# Reading a minibinder's interface with Mediator subunit 21

Let's begin with the surface our binder covers: a long stretch of helices, with leucines, valines and alanines interspersed among charged and polar side chains. It belongs to our target, Mediator of RNA polymerase II transcription subunit 21, from Variovorax.

Here is the target sequence: MAGQTSTPPRDKTSLDRTLQKSEEVAADVQRASDNLAVVSTVLEQELPDEIQVGEVAQAIEHTNQLEEKLAKSAEKLAEVNAALSEEIEKRLEATAERDASHALAEKLKAKIRTNDSD

Our 70-residue minibinder lays two helices along that surface, and starts as follows: SEELKKEEEELKKLYYSAIDELEDVAMFMLNELVKVSPGGKELKKEIKADFKQAKKLGDELFEMYEELLN

Here is the predicted structure of the unmutated complex.
Amino acid sequence: MAGQTSTPPRDKTSLDRTLQKSEEVAADVQRASDNLAVVSTVLEQELPDEIQVGEVAQAIEHTNQLEEKLAKSAEKLAEVNAALSEEIEKRLEATAERDASHALAEKLKAKIRTNDSD
Amino acid sequence: SEELKKEEEELKKLYYSAIDELEDVAMFMLNELVKVSPGGKELKKEIKADFKQAKKLGDELFEMYEELLN
Repeated sequence: MAGQTSTPPRDKTSLDRTLQKSEEVAADVQRASDNLAVVSTVLEQELPDEIQVGEVAQAIEHTNQLEEKLAKSAEKLAEVNAALSEEIEKRLEATAERDASHALAEKLKAKIRTNDSD
Repeated sequence: SEELKKEEEELKKLYYSAIDELEDVAMFMLNELVKVSPGGKELKKEIKADFKQAKKLGDELFEMYEELLN
């Protein structure tokens, strides 16, 4: 709300770095998922059909469930990022209001002292 | 806020649970691949390193979240 300086506040800069790190995490999780899909495909191609039963077949089927879990994790990550951004904006706004109120109080105190001297 | 701290902690648990589960399945499948393919050893090494990196990046991210929330 209050874009007030040419230099961003410390919390805003830290938030920007955190959001960038979050993108690195999301990309790395996607790479891990892609690697799992590659392994599953290579395993299906390299193993004889009579060996692709039991635990191996169950592991291959399990990849779809893990992809869904990763999608849920990515959604949660985005939700936390949005909520964090809103929280930081509120803190910045509250600080600006408190600083303005404090500045007004100091002006009023000075005015009262001047009136009492007269 | 306390609500956001709780949400961050839940995300942290979900993230490491998902990574650990992925690693378990991947290592099982890679061990089977190594039995039938000479290239499986090098792929296993690469993917193991990728999971280490995912955990490291997660550690860094959640430390950053916790600094902002506290």

Every structure and binding change we discuss is computed, and none is measured in the lab. We compare each design with the best so far, the working design.

## 1. M29→L

Taken alone, M29→L may well leave predicted binding about where it is. In the binder's first helix, methionine reaches target L36, V39, S40, L43 and A59. Leucine keeps only L43 and A59, which apparently suffices, but with no gain we retain methionine.

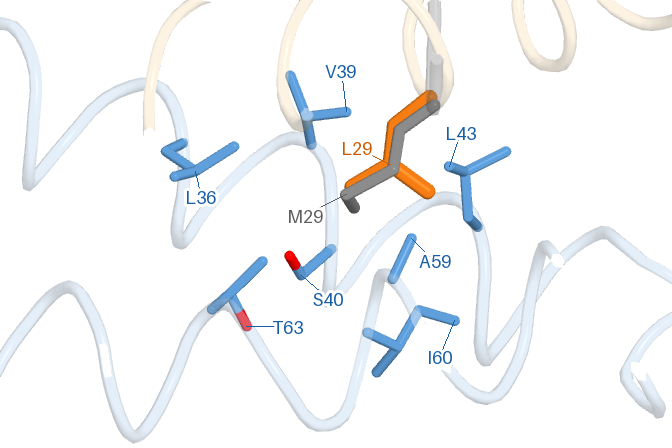
M29→L, with the old side chain gray, the new one orange, and target residues including L36, L43 and A59 blue. These views use one predicted model apiece and draw its polar contacts as dashes; the text follows the consensus of the predictions, so the two can differ.

## 2. E21→F

Following E21→F, the binder is expected to bind far less tightly. This first-helix glutamate rests against target L66 and forms a salt bridge with target K69. The variant cannot be placed reliably, but losing that charge pair is a reasonable explanation.

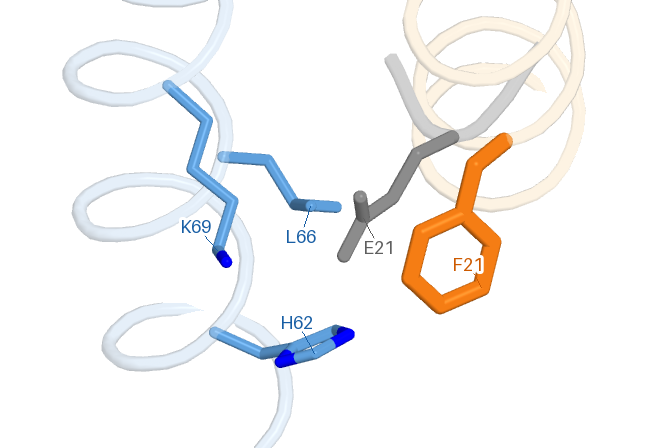
E21→F beside target H62, L66 and K69.

## 3. L61→F

With L61→F in place, modelled binding is much worse. We are now on the second helix, where leucine nestles against target K21, S22 and V25. An aromatic ring may be too bulky here, though we have no trustworthy arrangement to inspect.

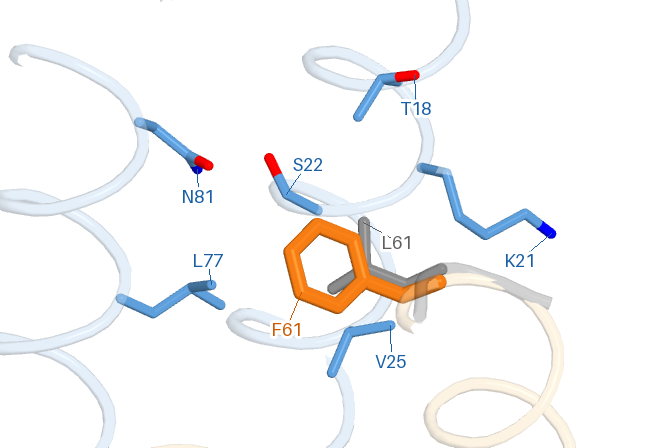
L61→F among target residues including K21, S22 and V25.

## 4. L4→R

On its own, L4→R is predicted to weaken binding sharply. Near the binder's amino terminus, leucine covers target A83, L84 and E87. You might imagine arginine pairing with that glutamate, but no dependable complex emerges, suggesting that leucine's hydrophobic packing matters more.

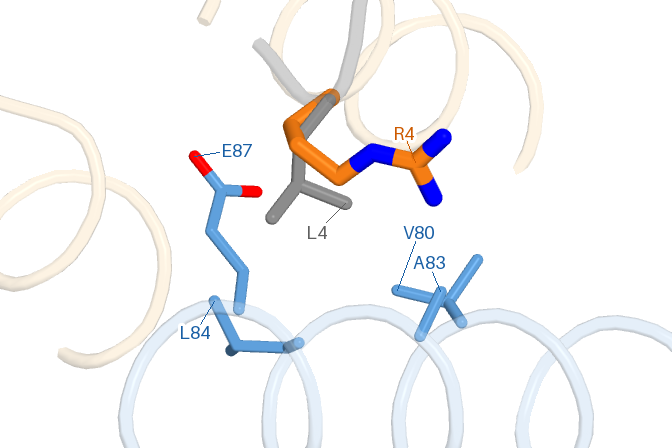
L4→R near target V80, A83, L84 and E87.

## 5. L30→F

After L30→F, we expect the binder to hold less tightly. This first-helix leucine touches just target V39. Where phenylalanine settles is uncertain, but its ring may be more than this small contact accommodates.

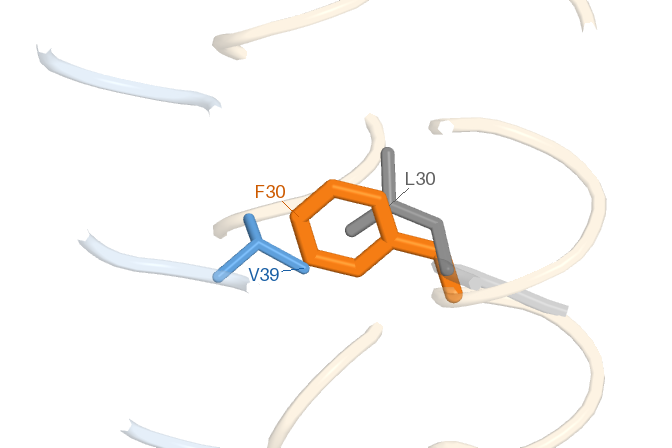
L30→F next to target V39.

## 6. M29→V

With M29→V, computed binding is far worse, and the binder's placement becomes uncertain. Recall that methionine and leucine both reach target L43 and A59. Valine is shorter and branches next to the backbone, so it may fall short of them while also suiting the helix less well.

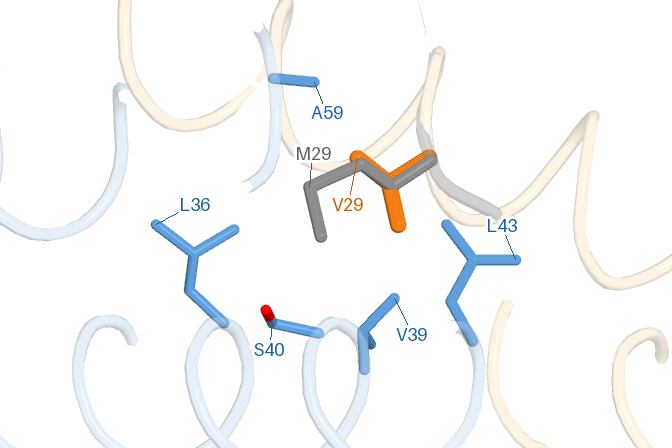
M29→V, laid onto the earlier design's pose, with target L36, V39, S40, L43 and A59.

## 7. L30→E

Taken alone, the L30→E variant is predicted to bind less tightly than the working design. Its contacts are unresolved, but a carboxylate is probably a poor replacement for leucine against the nonpolar target V39.

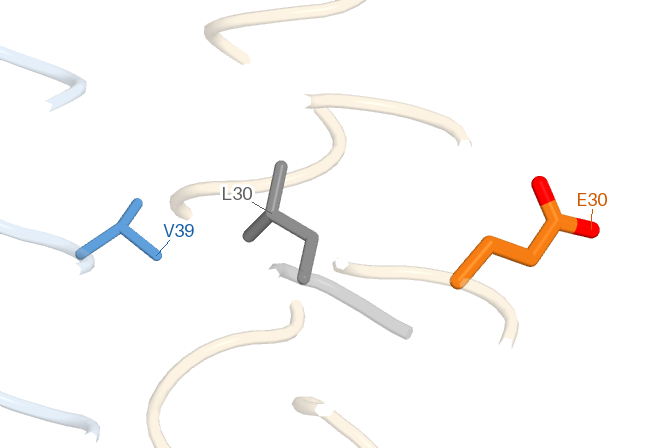
L30→E, superimposed on the earlier design's pose, beside target V39.

## 8. Y65→T

Following Y65→T, expected affinity falls. From the second helix, tyrosine spans target T18, L77, V80 and L84 and hydrogen-bonds to target N81. We lack a reliable structure for the variant, but threonine, despite its hydroxyl, seems too short for that job.

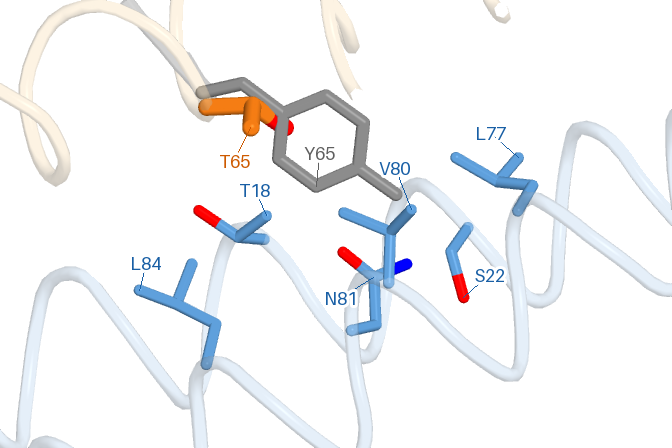
Y65→T with target residues including T18, L77, V80, N81 and L84.

## 9. M64→W

With M64→W in place, predicted binding is much poorer. The second-helix methionine lies along target T18 and K21. Tryptophan yields no convincing placement, perhaps because its large, rigid ring cannot fit where a flexible chain does.

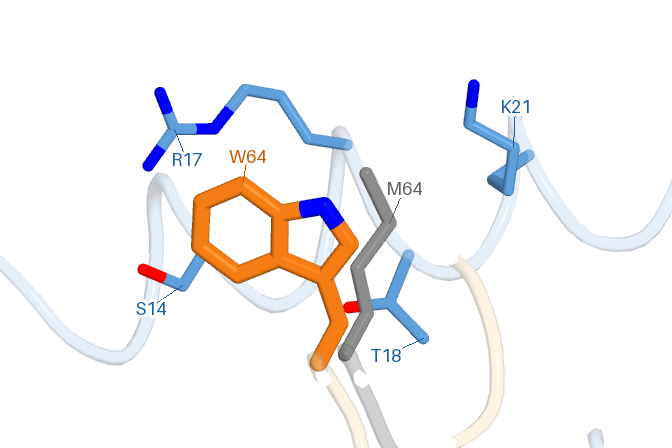
M64→W alongside target S14, R17, T18 and K21.

## 10. L61→K

By itself, L61→K gives far weaker modelled binding, with no clear binding geometry. Lysine would bring a positive charge to leucine's place against target K21, S22 and V25. Since phenylalanine also fares badly, this site seems to select for both size and nonpolar character.

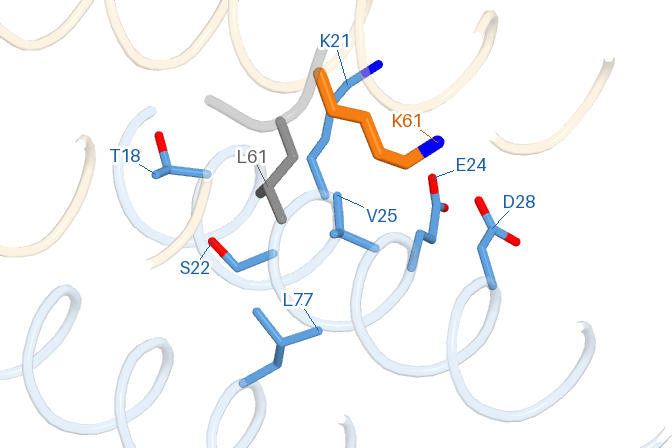
L61→K amid target residues including K21, S22, E24 and V25.

## 11. L30→V

After L30→V, the binder is expected to bind about as tightly as before. Valine preserves the contact with target V39. Elsewhere, binder L43 meets that same residue, binder D50 touches target A32 and nears the like-charged target D28, and binder E32 leaves target V56. A modest aliphatic side chain seems sufficient, and our working design is still the starting sequence.

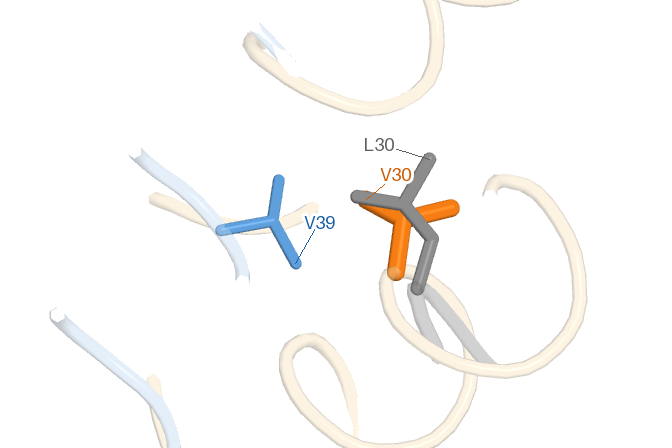
L30→V beside target V39.

## 12. L11→I

With L11→I, computed binding is worse. In the first helix, leucine fits against target K76, L77 and V80. We cannot say where isoleucine sits, but the two are isomers, so the position of the branch probably matters.

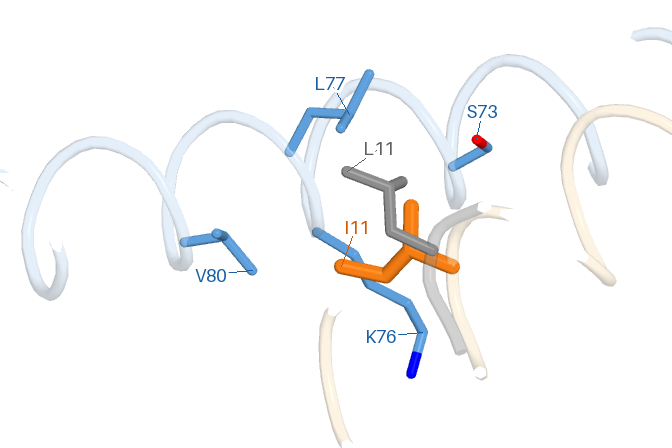
L11→I near target S73, K76, L77 and V80.

## 13. L57→D

Taken alone, the L57→D variant is predicted to bind far more tightly. The second-helix leucine rests on target D28, an unlikely partner for a greasy side chain. Aspartate keeps that contact and adds a salt bridge to target K21, which may outweigh its closeness to the negative target E24 and D28.

Packing also extends elsewhere, as binder M29, A54 and L68 settle against target I60, D28 and L15, respectively. We carry this substitution forward in the working design.

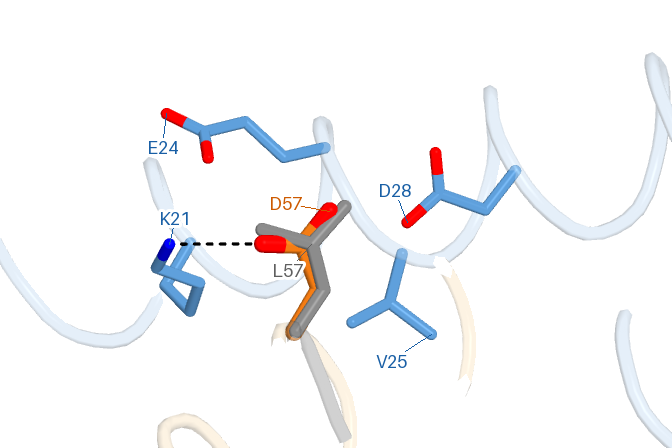
L57→D with target K21, E24, V25 and D28.

## 14. L68→A

Following L68→A, expected affinity drops steeply. At the end of the second helix, leucine fills the space by target S14, L15, T18 and L84. Alanine retains only the backbone hydrogen bond to target R91, so lost packing is the likely cause. Farther away, binder S1 loses its backbone bond to target E87, and binder E21 releases target H62.

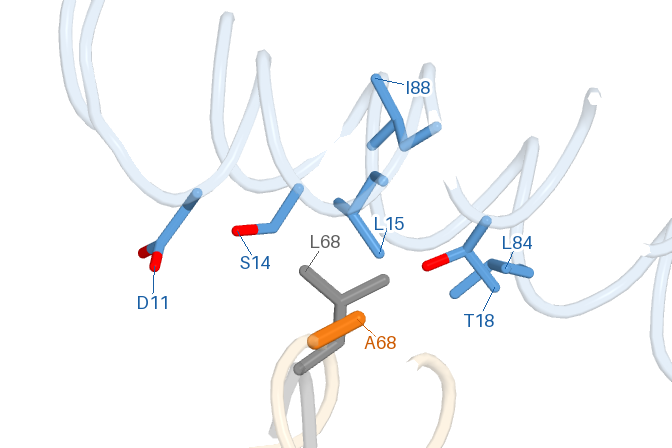
L68→A among target residues including S14, L15, T18 and L84.

## 15. M64→Q

With M64→Q in place, predicted binding is much the same. Glutamine gives up methionine's contact with target K21, but stays against target T18 and hydrogen-bonds to it. Set beside tryptophan, this suggests that a slim, flexible shape matters more than polarity. We keep methionine.

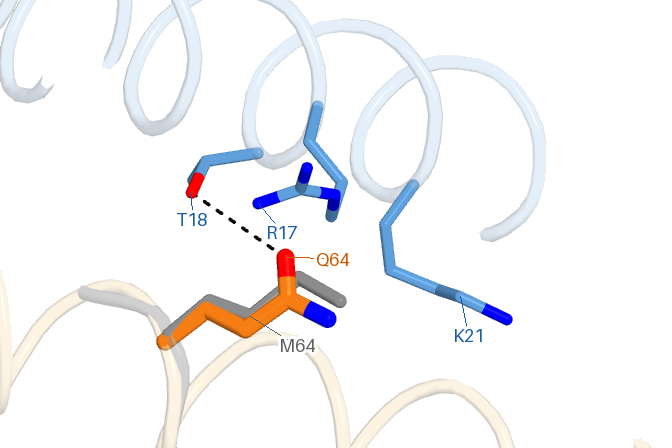
M64→Q beside target R17, T18 and K21.

## 16. L68→K

On its own, L68→K is computed to weaken binding greatly. Lysine touches and hydrogen-bonds to target S14, and the backbone bond to target R91 survives, but leucine's contacts with target L15, T18 and L84 disappear. As with alanine, polar bonding apparently cannot make up for hydrophobic packing, so leucine stays.

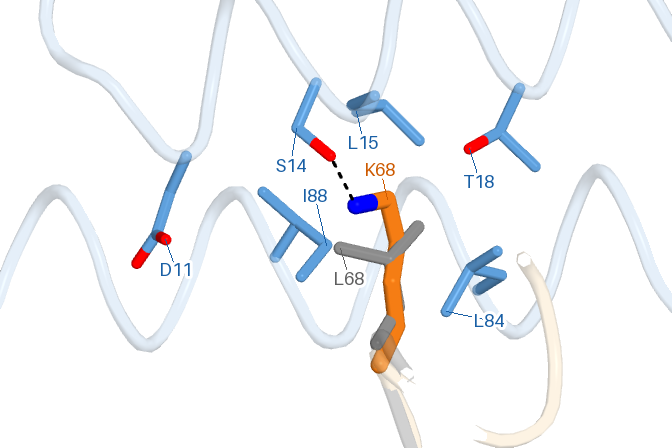
L68→K with target residues including S14, L15, T18 and L84.

## 17. L22→S

Following L22→S, the binder is expected to bind far more tightly. The first-helix leucine contacts target A32, L36, L66 and L70, whereas serine touches only L36. Elsewhere, binder S1 gains a hydrogen bond to target E87, and binder A18 and V36 meet target L70 and E46, respectively. Binder E21 lets go of target H62 and L66.

These contacts do not readily explain so large a gain, though a smaller residue may let the helices settle differently. We keep this substitution.

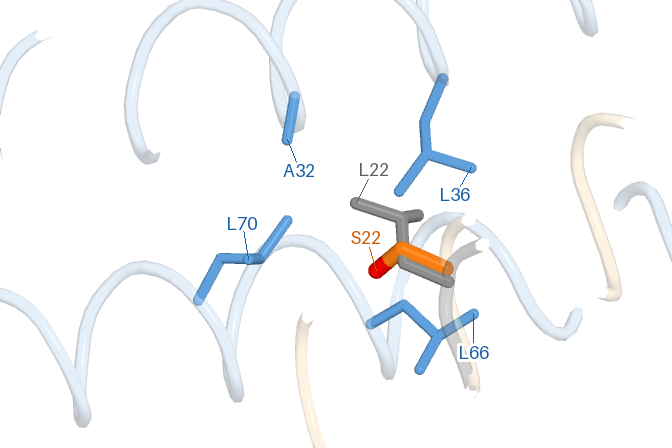
L22→S near target A32, L36, L66 and L70.

## What this target wants from a binder

Our best design carries L22→S/L57→D. Its interface is confidently modelled, and its predicted binding is far better than that of the start.

Here is its sequence: SEELKKEEEELKKLYYSAIDESEDVAMFMLNELVKVSPGGKELKKEIKADFKQAKKDGDELFEMYEELLN

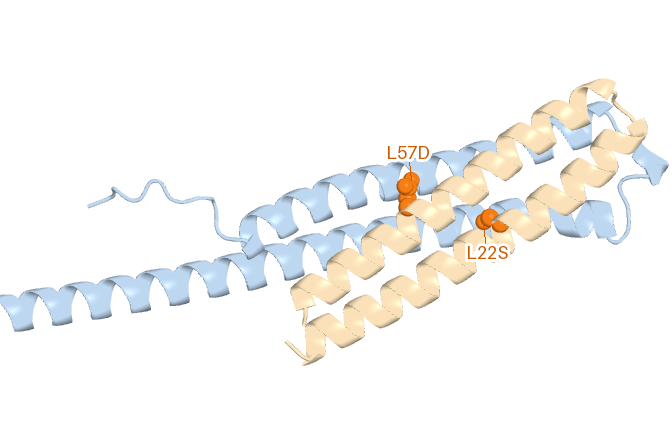
The whole final complex, with the target pale blue, the binder pale orange, and the side chains of L22→S/L57→D as orange spheres.

So what should you take home? The predictions favor well-fitted hydrophobic side chains on both binder helices: leucines at 4, 11, 61 and 68, and tyrosine at 65, with its reach and hydrogen bond. They allow some latitude elsewhere on the binder, accepting methionine or leucine at 29, leucine or valine at 30, and methionine or glutamine at 64.

They also favor acidic partners for the target's lysines, with binder E21 facing target K69 and binder D57 facing target K21. At binder position 22, they prefer little serine to leucine, despite the nonpolar surroundings.

Finally, the predictions argue against aromatic rings at binder positions 21, 30, 61 and 64, against the charges tried at 4, 30, 61 and 68, against branching next to the backbone at 11 and 29, and against short side chains at 65 and 68.